The antibody Fv studied here covers a mixed surface on a TonB C-terminal domain-containing protein from Betaproteobacteria, where strands, loops and a helical face present charged side chains among hydrophobic ones. All structures shown and all gains, losses or ties in binding are estimated by computation, not measured.

Target: MGSPGGSVITESSASGETVDGLRGYRLAIATQARRFKRYPAQAMASGWAGSAEIRIEIDSEGRPRATTVARSSGHESLDRAALTMIEAGALRARLPESLRGKAFAVVLPVVFNLDDE

Starting Fv: VH: EVKLQESGGGLVQPGGSMKLSCVASGFDFEYSSMSWVRQSPEKGLEWVAEIRKSVLEYATHYAESVKGKFIISRDDSKSRLYLQMNSLRAEDTGIYYCVLSSSYKDPQPYWGQGTSVTVSS VL: DIQLTQSPAFMAASPGEKVTITCSVSSSVSTSFLHWYQQKSETSPKPWIYGASNLVSGVPVRFSGSGSGTSYSLTISSMEAEDAATYYCQQTDKYPLTFGGGTKLEIK

Predicted complex (target, then binder):
Amino acid sequence: MGSPGGSVITESSASGETVDGLRGYRLAIATQARRFKRYPAQAMASGWAGSAEIRIEIDSEGRPRATTVARSSGHESLDRAALTMIEAGALRARLPESLRGKAFAVVLPVVFNLDDE
Amino acid sequence: EVKLQESGGGLVQPGGSMKLSCVASGFDFEYSSMSWVRQSPEKGLEWVAEIRKSVLEYATHYAESVKGKFIISRDDSKSRLYLQMNSLRAEDTGIYYCVLSSSYKDPQPYWGQGTSVTVSS
Amino acid sequence: DIQLTQSPAFMAASPGEKVTITCSVSSSVSTSFLHWYQQKSETSPKPWIYGASNLVSGVPVRFSGSGSGTSYSLTISSMEAEDAATYYCQQTDKYPLTFGGGTKLEIK
């Protein structure tokens, strides 16, 4: 059974201008989140790497209400760092007009790669 | 396991003040948004206030009935949530619950046992 | 403010009966932000169903939740004595966060 998102708008359930808004907002979050990415020192010292998928739900008033790990990186500290950076990015990303007044969710990947450090 | 323990309730005269405290353990307090909810026979369950986690800039929100009278705050270093209640009236009487709204590991909320507040002459 | 109206306010059911409790919401909310609580005498409310239809861990599978927009329901497929409690709905889509008035469910 999948998530019961219900009347929460997603890229798969939306159409037209709303789909474009969701795609643009996801990109805006990703852009803003990059500056808040922090590789946890314990994870780096332990050689941990991987990627997480983070789902963020925005309420009808434009506020982050639920941020969850849709797919774990396999490491709790990396997952927490990913959640934090996505939330920080969401606070700073411009909300497209087509999404105002709507509750919706987007999913973003976060990659932790030791080769980039 | 998540544990939330409220304290600081009791009897207070109308117009008085009281500060509630909630000690939290078993989860990453600094990564969690926290709320106060109260319950009385007359009004049932009533959300009182919320304070968001640090990444969300500790934003606060209040029910209209307590705005300007109550102040929610937190101390992440001590894993404590507070509610300063001023200008108390009889309608503020009830059981006050400390609530963890959700965490990234568990989308369900958690509630404390509650602390009783009685405002009477 | 979003008003949540629960119906019925009180009901009794015999063991094995199907029970349905409704929550009517004064303006549409997202199902992700509609929740149910169970409260028994002298205890705090316990989370029961979140996001309209997801059972909290440990909740018996005889419980289910459904609905969207302005109409939501909690259903017990077969009433058991331990299900006697007061049930509350809550919305967290818009501030102020609001609760329904409760439905007291008794066993016959």
């Amino acid at each position: 059974m999948g998530s019961p998102g219900g009347s929460v708008i997603t890229e798969s359930s939306a159409s037209g201008e709303t789909v474009d808004g969701l795609r643009g907002y996801r990109l805006a979050i990703a852009t803003q989140a990059r500056r808040f990415k922090r590789y946890p020192a314990q994870a780096m010292a332990s050689g941990w790497a991987g990627s997480a998928e983070i789902r963020i739900e925005i309420d009808s008033e434009g506020r982050p209400r639920a941020t969850t790990v849709a797919r774990s990186s396999g490491h709790e500290s990396l997952d927490r760092a990913a959640l934090t950076m996505i939330e920080a990015g969401a606070l700073r990303a411009r909300l497209p007009e087509s999404l105002r007044g709507k509750a919706f969710a987007v999913v973003l990947p976060v990659v932790f790669n030791l080769d980039d450090e | 396991e998540v544990k939330l323990q409220e304290s600081g309730g009791g009897l207070v005269q109308p117009g008085g003040s009281m500060k509630l405290s909630c000690v939290a353990s078993g989860f990453d307090f600094e990564y969690s948004s926290m709320s106060w909810v109260r319950q009385s026979p007359e009004k049932g369950l009533e959300w009182v206030a919320e304070i968001r986690k640090s990444v969300l800039e500790y934003a606060t929100h209040y029910a209209e009935s307590v705005k300007g009278k109550f102040i929610i705050s937190r101390d992440d270093s001590k894993s404590r949530l507070y509610l300063q209640m001023n200008s108390l009236r009889a309608e503020d009487t009830g059981i006050y619950y400390c609530v963890l709204s959700s965490s990234y590991k568990d989308p369900q909320p958690y509630w404390g046992q509650g602390t009783s507040v009685t405002v009477s002459s | 403010d979003i008003q949540l109206t629960q119906s019925p306010a009180f009901m009794a059911a015999s063991p094995g009966e199907k029970v349905t409790i409704t929550c009517s919401v004064s303006s549409s909310v997202s199902t992700s932000f509609l929740h149910w609580y169970q409260q028994k005498s002298e205890t705090s409310p316990k989370p029961w169903i979140y996001g309209a239809s997801n059972l909290v861990s440990g909740v018996p599978v005889r419980f289910s939740g459904s609905g969207s927009g302005t109409s939501y329901s909690l259903t017990i497929s077969s009433m058991e004595a331990e299900d006697a409690a007061t049930y509350y709905c809550q919305q967290t889509d818009k501030y102020p966060l609001t609760f329904g008035g409760g439905t007291k469910l008794e066993i016959k």

Numbering is sequential within each chain. Antibody residues carry a heavy-chain or light-chain label, and unlabelled residues belong to the target. Each candidate is compared with the parent sequence, the best design up to that point.

## Candidate 1

Light-chain G51S and Y95W together leave predicted binding greatly reduced. In the parent sequence, light-chain G51 in CDR-L2 has no stable contact, while light-chain Y95 in CDR-L3 lies against R63 and hydrogen-bonds to E61 and R65. Tryptophan may be too bulky there, but the complex cannot be modelled reliably.

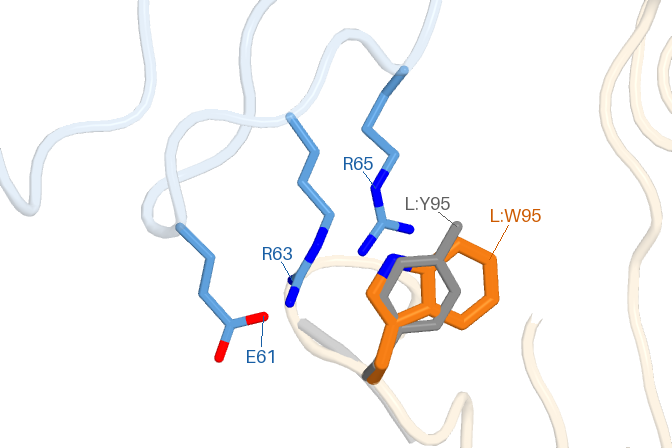
Light-chain Y95W near E61, R63 and R65, with the old side chain gray, the new one orange and target residues blue. In every panel, a dashed line is a polar contact in that particular model; only those that persist from model to model count as bonds in the text.

## Candidate 2

With heavy-chain V55T and Y104I, the design scores below the parent sequence. The CDR-H2 valine rests on T84, E87 and A88, and the CDR-H3 tyrosine covers R80 and L83 while hydrogen-bonding to E76 and R80. Threonine adds polarity and isoleucine lacks the ring and hydroxyl, but the new contacts are uncertain.

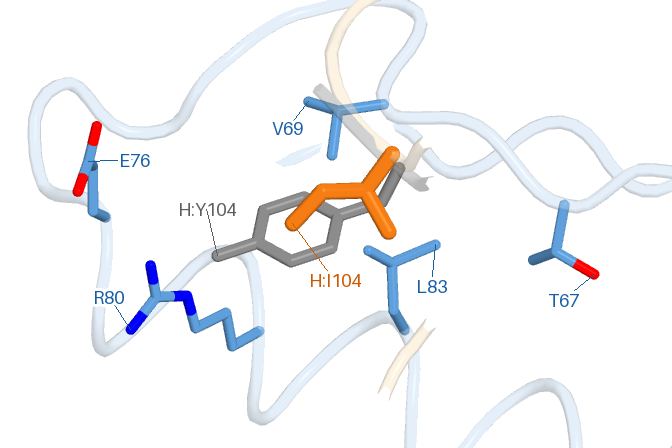
Heavy-chain Y104I with T67, V69, E76, R80 and L83.

## Candidate 3

Heavy-chain Y31Q with light-chain T31V is expected to be a much weaker binder. The CDR-H1 tyrosine only grazes T84, whereas the CDR-L1 threonine hydrogen-bonds to the S7 backbone. Valine has threonine's shape without its hydroxyl, a possible cost, although no dependable pose emerges.

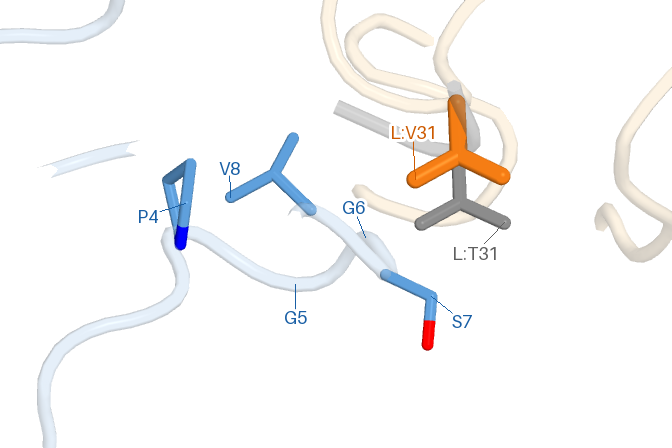
Light-chain T31V beside P4, G5, G6, S7 and V8.

## Candidate 4

After heavy-chain E50D and light-chain K94N, predicted affinity is far lower. The CDR-H2 glutamate forms a salt bridge with R65, and the CDR-L3 lysine lies along S60 and E61. Both replacements are shorter and may not reach these partners, though the binding mode is unresolved.

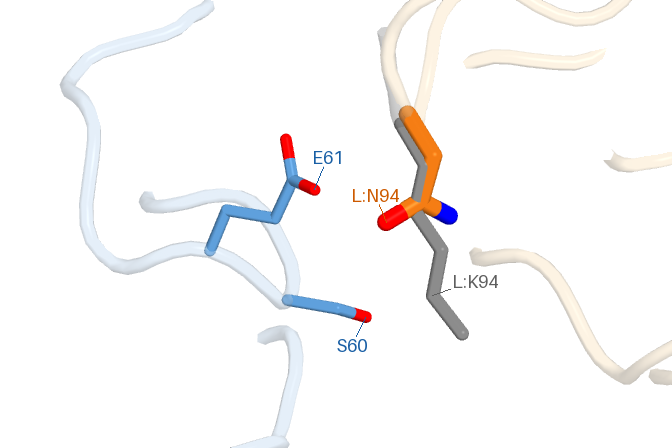
Light-chain K94N near S60 and E61, with the variant overlaid on the earlier design's pose.

## Candidate 5

Light-chain S32L and F33G, both in CDR-L1, outperform the parent sequence in silico. Leucine trades a hydrogen bond to the G5 backbone for packing on V8 and E57, while glycine gives up the ring's contacts with D59 and R65. Hydrogen bonds from heavy-chain Y104 to E76 and light-chain T31 to S7 also disappear. The new nonpolar contact plausibly outweighs these losses, and both substitutions are carried forward.

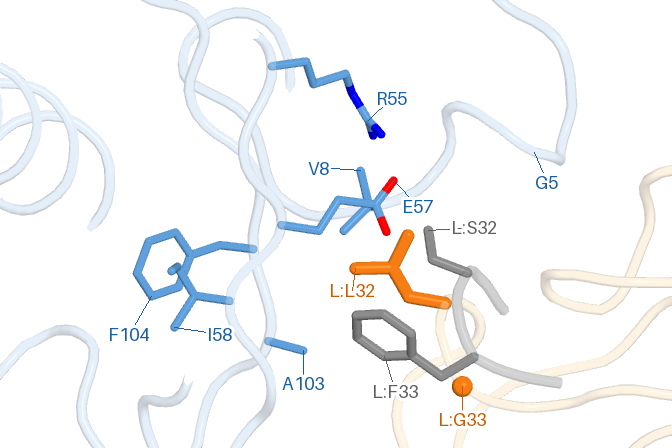
Light-chain S32L and F33G among G5, V8, R55, E57, I58, A103 and F104.

## Candidate 6

Light-chain T31S and G33F give improved predicted binding. Where threonine had come to merely brush S7, serine hydrogen-bonds to E11 through both backbone and side chain. The restored phenylalanine replaces a contact-free glycine and spreads across E57, I58, D59, R65 and A103, while light-chain L32 shifts from E57 to the target's F104. Either the polar bonds or the broader packing could explain the gain. This becomes the parent sequence.

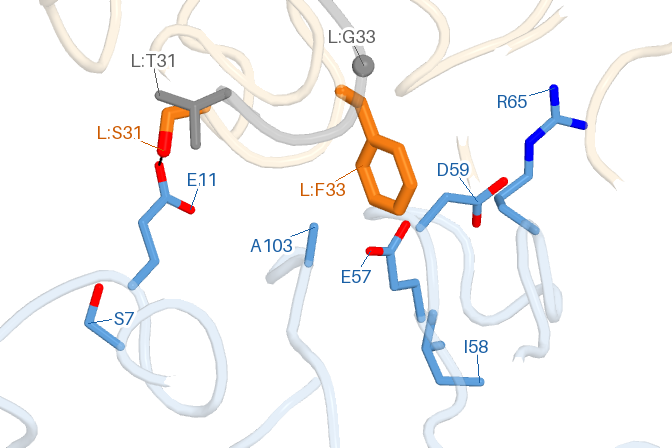
Light-chain G33F and T31S with S7, E11, E57, I58, D59, R65 and A103.

## Candidate 7

The pairing of light-chain S31H and F33S scores far below the parent sequence. Histidine leaves E11 for G6, S7 and V8, bonding to the S7 backbone, and serine keeps none of the phenylalanine's contacts. Light-chain D93 also approaches the like-charged D59. The new loop contacts apparently cannot compensate.

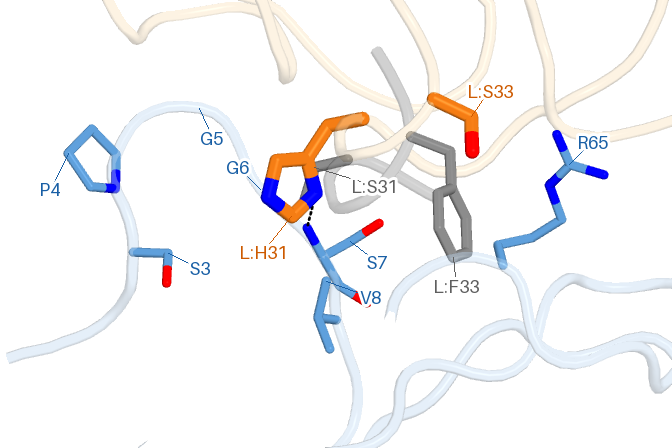
Light-chain S31H and F33S with target residues S3 through V8 and R65.

## Candidate 8

Light-chain F33W plus D93F underperforms badly in silico. The first enlarges an already well-packed ring, and the second replaces a CDR-L3 aspartate that hydrogen-bonds to S60. Crowding and lost polar pairing are both plausible, but there is no trustworthy pose to distinguish them.

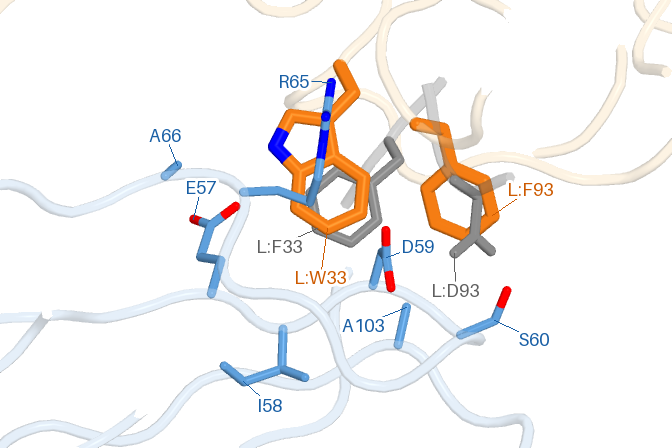
Light-chain F33W and D93F near E57, I58, D59, S60, R65, A66 and A103.

## Candidate 9

Combining light-chain F33Y, T92D and Y95N makes predicted affinity much lower. These add a hydroxyl to the ring near E57 and D59, put a charge where threonine skims R65, and remove the ring lying on R63 and R65. The resulting complex is too uncertain to identify a cause.

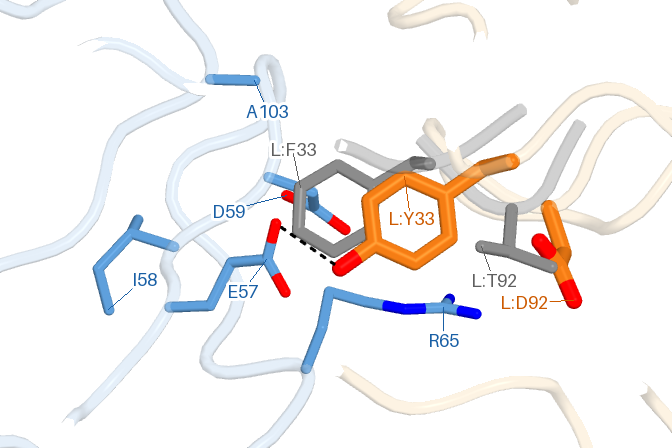
Light-chain F33Y and T92D near E57, I58, D59, R65 and A103.

## Candidate 10

With heavy-chain Y104H and light-chain S30K, predicted binding is sharply reduced. Histidine retains the tyrosine's backbone bond with V69 and its contact with L83, but loses packing on V69 and both packing and hydrogen bonding with R80. In CDR-L1, lysine exchanges serine's bond to E11 for contact with K102 and A103, and heavy-chain L56 leaves P64. The smaller, more polar ring may cover the helix less well.

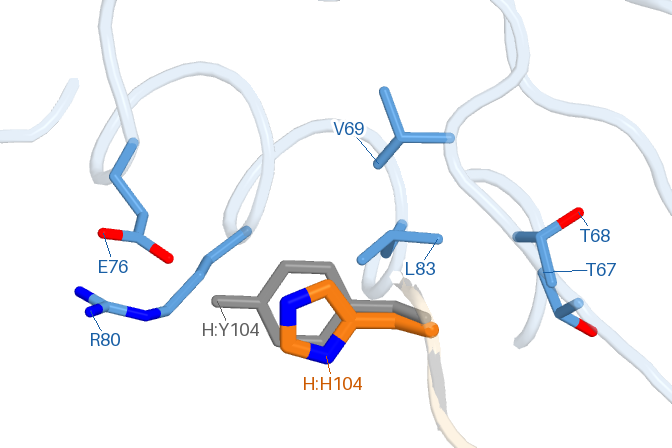
Heavy-chain Y104H with T67, T68, V69, E76, R80 and L83.

## Candidate 11

Heavy-chain E50V and light-chain S31G yield a design expected to be a weaker binder. Neither new residue holds a contact, so the R65 salt bridge and the serine's bonds to E11 vanish. Light-chain Y95 also loses its bond to R65, although light-chain D93 gains one through its backbone. The net loss of polar pairing is a likely cause.

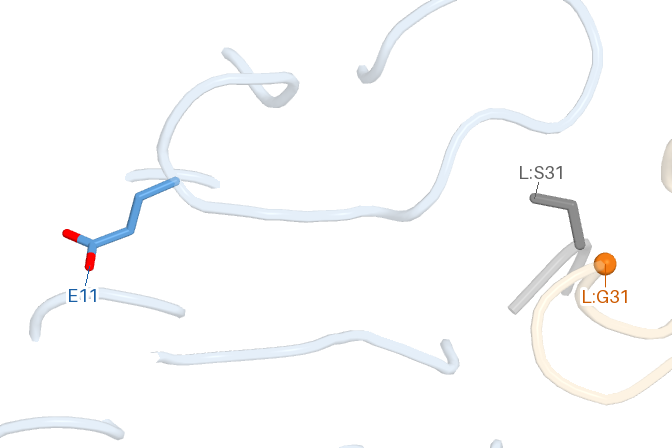
Light-chain S31G near E11.

## Candidate 12

Heavy-chain S103G with light-chain L32Y and K94R scores well below the parent sequence. The CDR-H3 glycine, like the serine before it, hardly touches T67 and T68. Tyrosine contacts V8 and bonds to E57 but abandons leucine's contact with the target's F104, while arginine lies on E61 rather than S60. Light-chain F33 loses E57 and heavy-chain L56 loses P64, yet these exchanges do not clearly explain so large a drop.

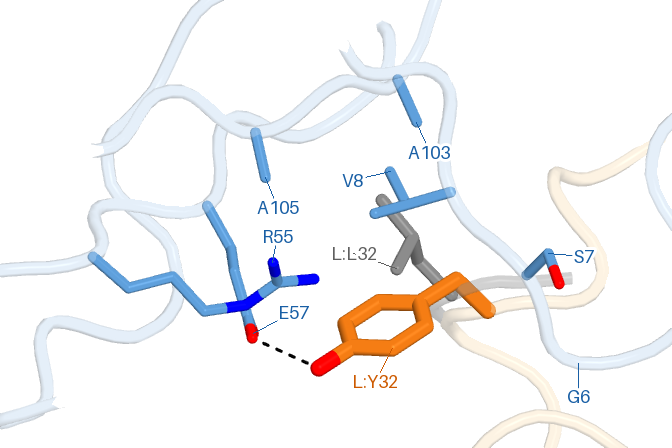
Light-chain L32Y with G6, S7, V8, R55, E57, A103 and A105.

## Candidate 13

For heavy-chain Y31S with light-chain F33I, predicted affinity is considerably lower. Serine loses the tyrosine's packing on R80, and isoleucine makes no lasting contact with the patch that phenylalanine covered. Hydrophobicity alone seems insufficient there, as a branched side chain lacks a ring's reach and flat face.

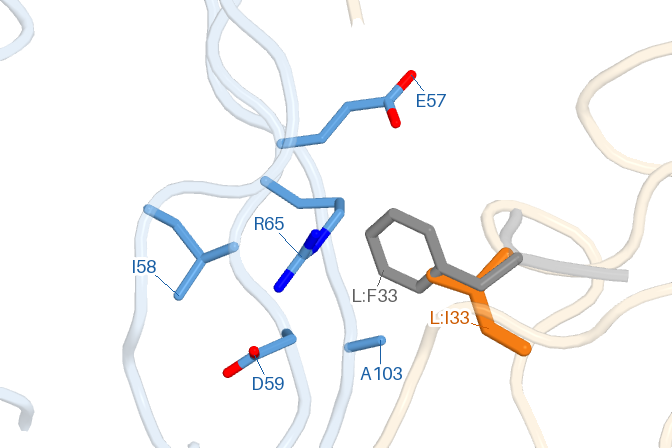
Light-chain F33I with E57, I58, D59, R65 and A103.

## Candidate 14

Heavy-chain Y31H and Y104F, with light-chain Y95L, outperform the parent sequence in silico. Histidine gives up contact with R80. Phenylalanine loses the hydrogen bonds to V69 and R80 but extends the ring's packing to E76 and D79. Leucine releases R65, stays on R63 and gains a backbone bond to E61, while light-chain S31 gains one to the S7 backbone. Better packing may offset the lost bonds, though no substitution can be credited alone. All three are kept.

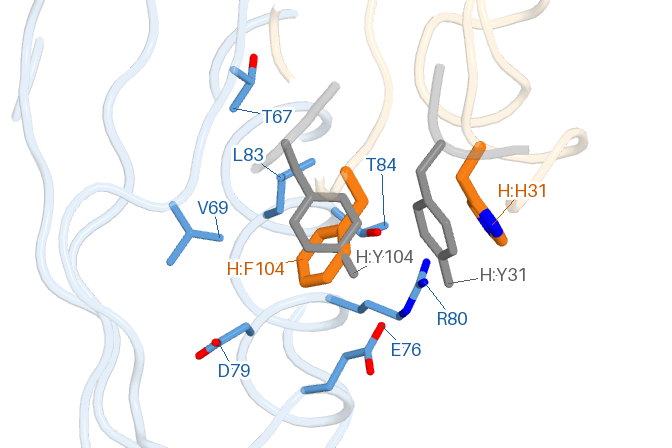
Heavy-chain Y104F and Y31H with T67, V69, E76, D79, R80, L83 and T84.

## Candidate 15

With heavy-chain F104Y and light-chain L97W, predicted binding is improved. The returning tyrosine moves from the phenylalanine's site around R80 to cover T67, L83, T84 and E87, hydrogen-bonding to E87. In CDR-L3, tryptophan lies against R65, which leucine scarcely reached, and such indole–arginine contacts are often favorable. Heavy-chain E50 loses its R65 salt bridge, but light-chain T92 gains a backbone bond to that arginine and heavy-chain L56 returns to P64. Both substitutions are retained.

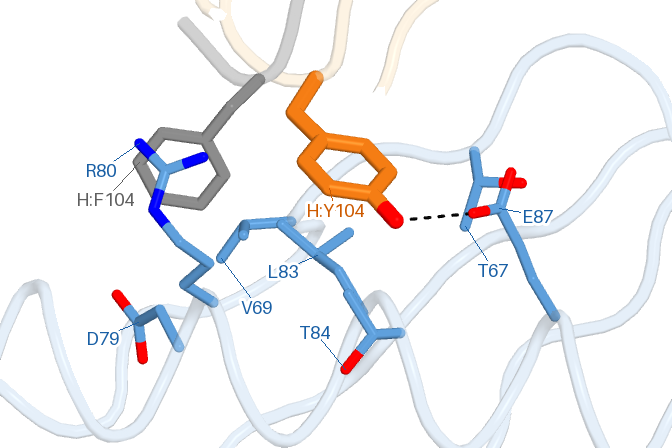
Heavy-chain F104Y with T67, V69, D79, R80, L83, T84 and E87.

## The resulting design

Candidate 15 is the best overall, scoring far above the starting Fv with a confidently modelled interface. Its net substitutions are heavy-chain Y31H and light-chain T31S, S32L, Y95L and L97W.

Final Fv: VH: EVKLQESGGGLVQPGGSMKLSCVASGFDFEHSSMSWVRQSPEKGLEWVAEIRKSVLEYATHYAESVKGKFIISRDDSKSRLYLQMNSLRAEDTGIYYCVLSSSYKDPQPYWGQGTSVTVSS VL: DIQLTQSPAFMAASPGEKVTITCSVSSSVSSLFLHWYQQKSETSPKPWIYGASNLVSGVPVRFSGSGSGTSYSLTISSMEAEDAATYYCQQTDKLPWTFGGGTKLEIK

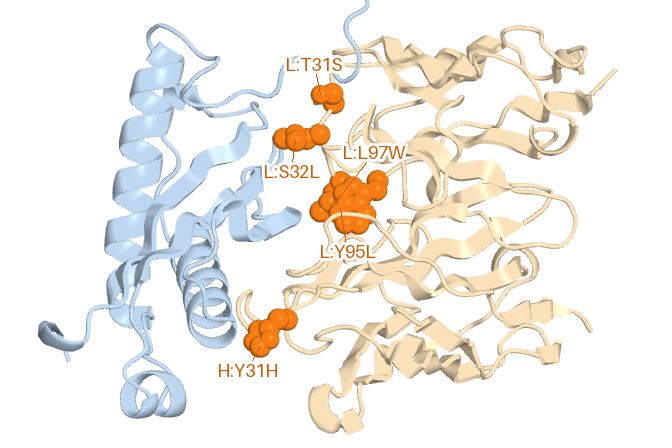
The final complex, with the target pale blue, the binder pale orange and side chains that differ from the start as orange spheres.

## What the predictions favor

On the helical face, the predictions favor tyrosine or phenylalanine at heavy-chain 104, covering L83, and nonpolar heavy-chain V55 and L56 near A88 and L91. Complementary charges surround them: heavy-chain D28, E50, K53 and E57 pair with R80, R63, E87 and R92, respectively.

Across the strands and loops, they favor light-chain L32 against V8 and the target's F104, light-chain F33 over I58, D59, R65 and A103, light-chain L95 on R63, and light-chain W97 on R65. Small hydrogen-bonding side chains suit light-chain 31, near the target's N-terminal loop, and light-chain 93, beside S60.

Because substitutions are always tested in groups, the cautions are provisional. The predictions argue against isoleucine or histidine at heavy-chain 104, shortening or neutralizing heavy-chain E50, and tryptophan or asparagine at light-chain 95. At light-chain 33, glycine is tolerated when leucine arrives beside it, but serine, isoleucine, tyrosine and tryptophan all appear in designs with much weaker predicted binding.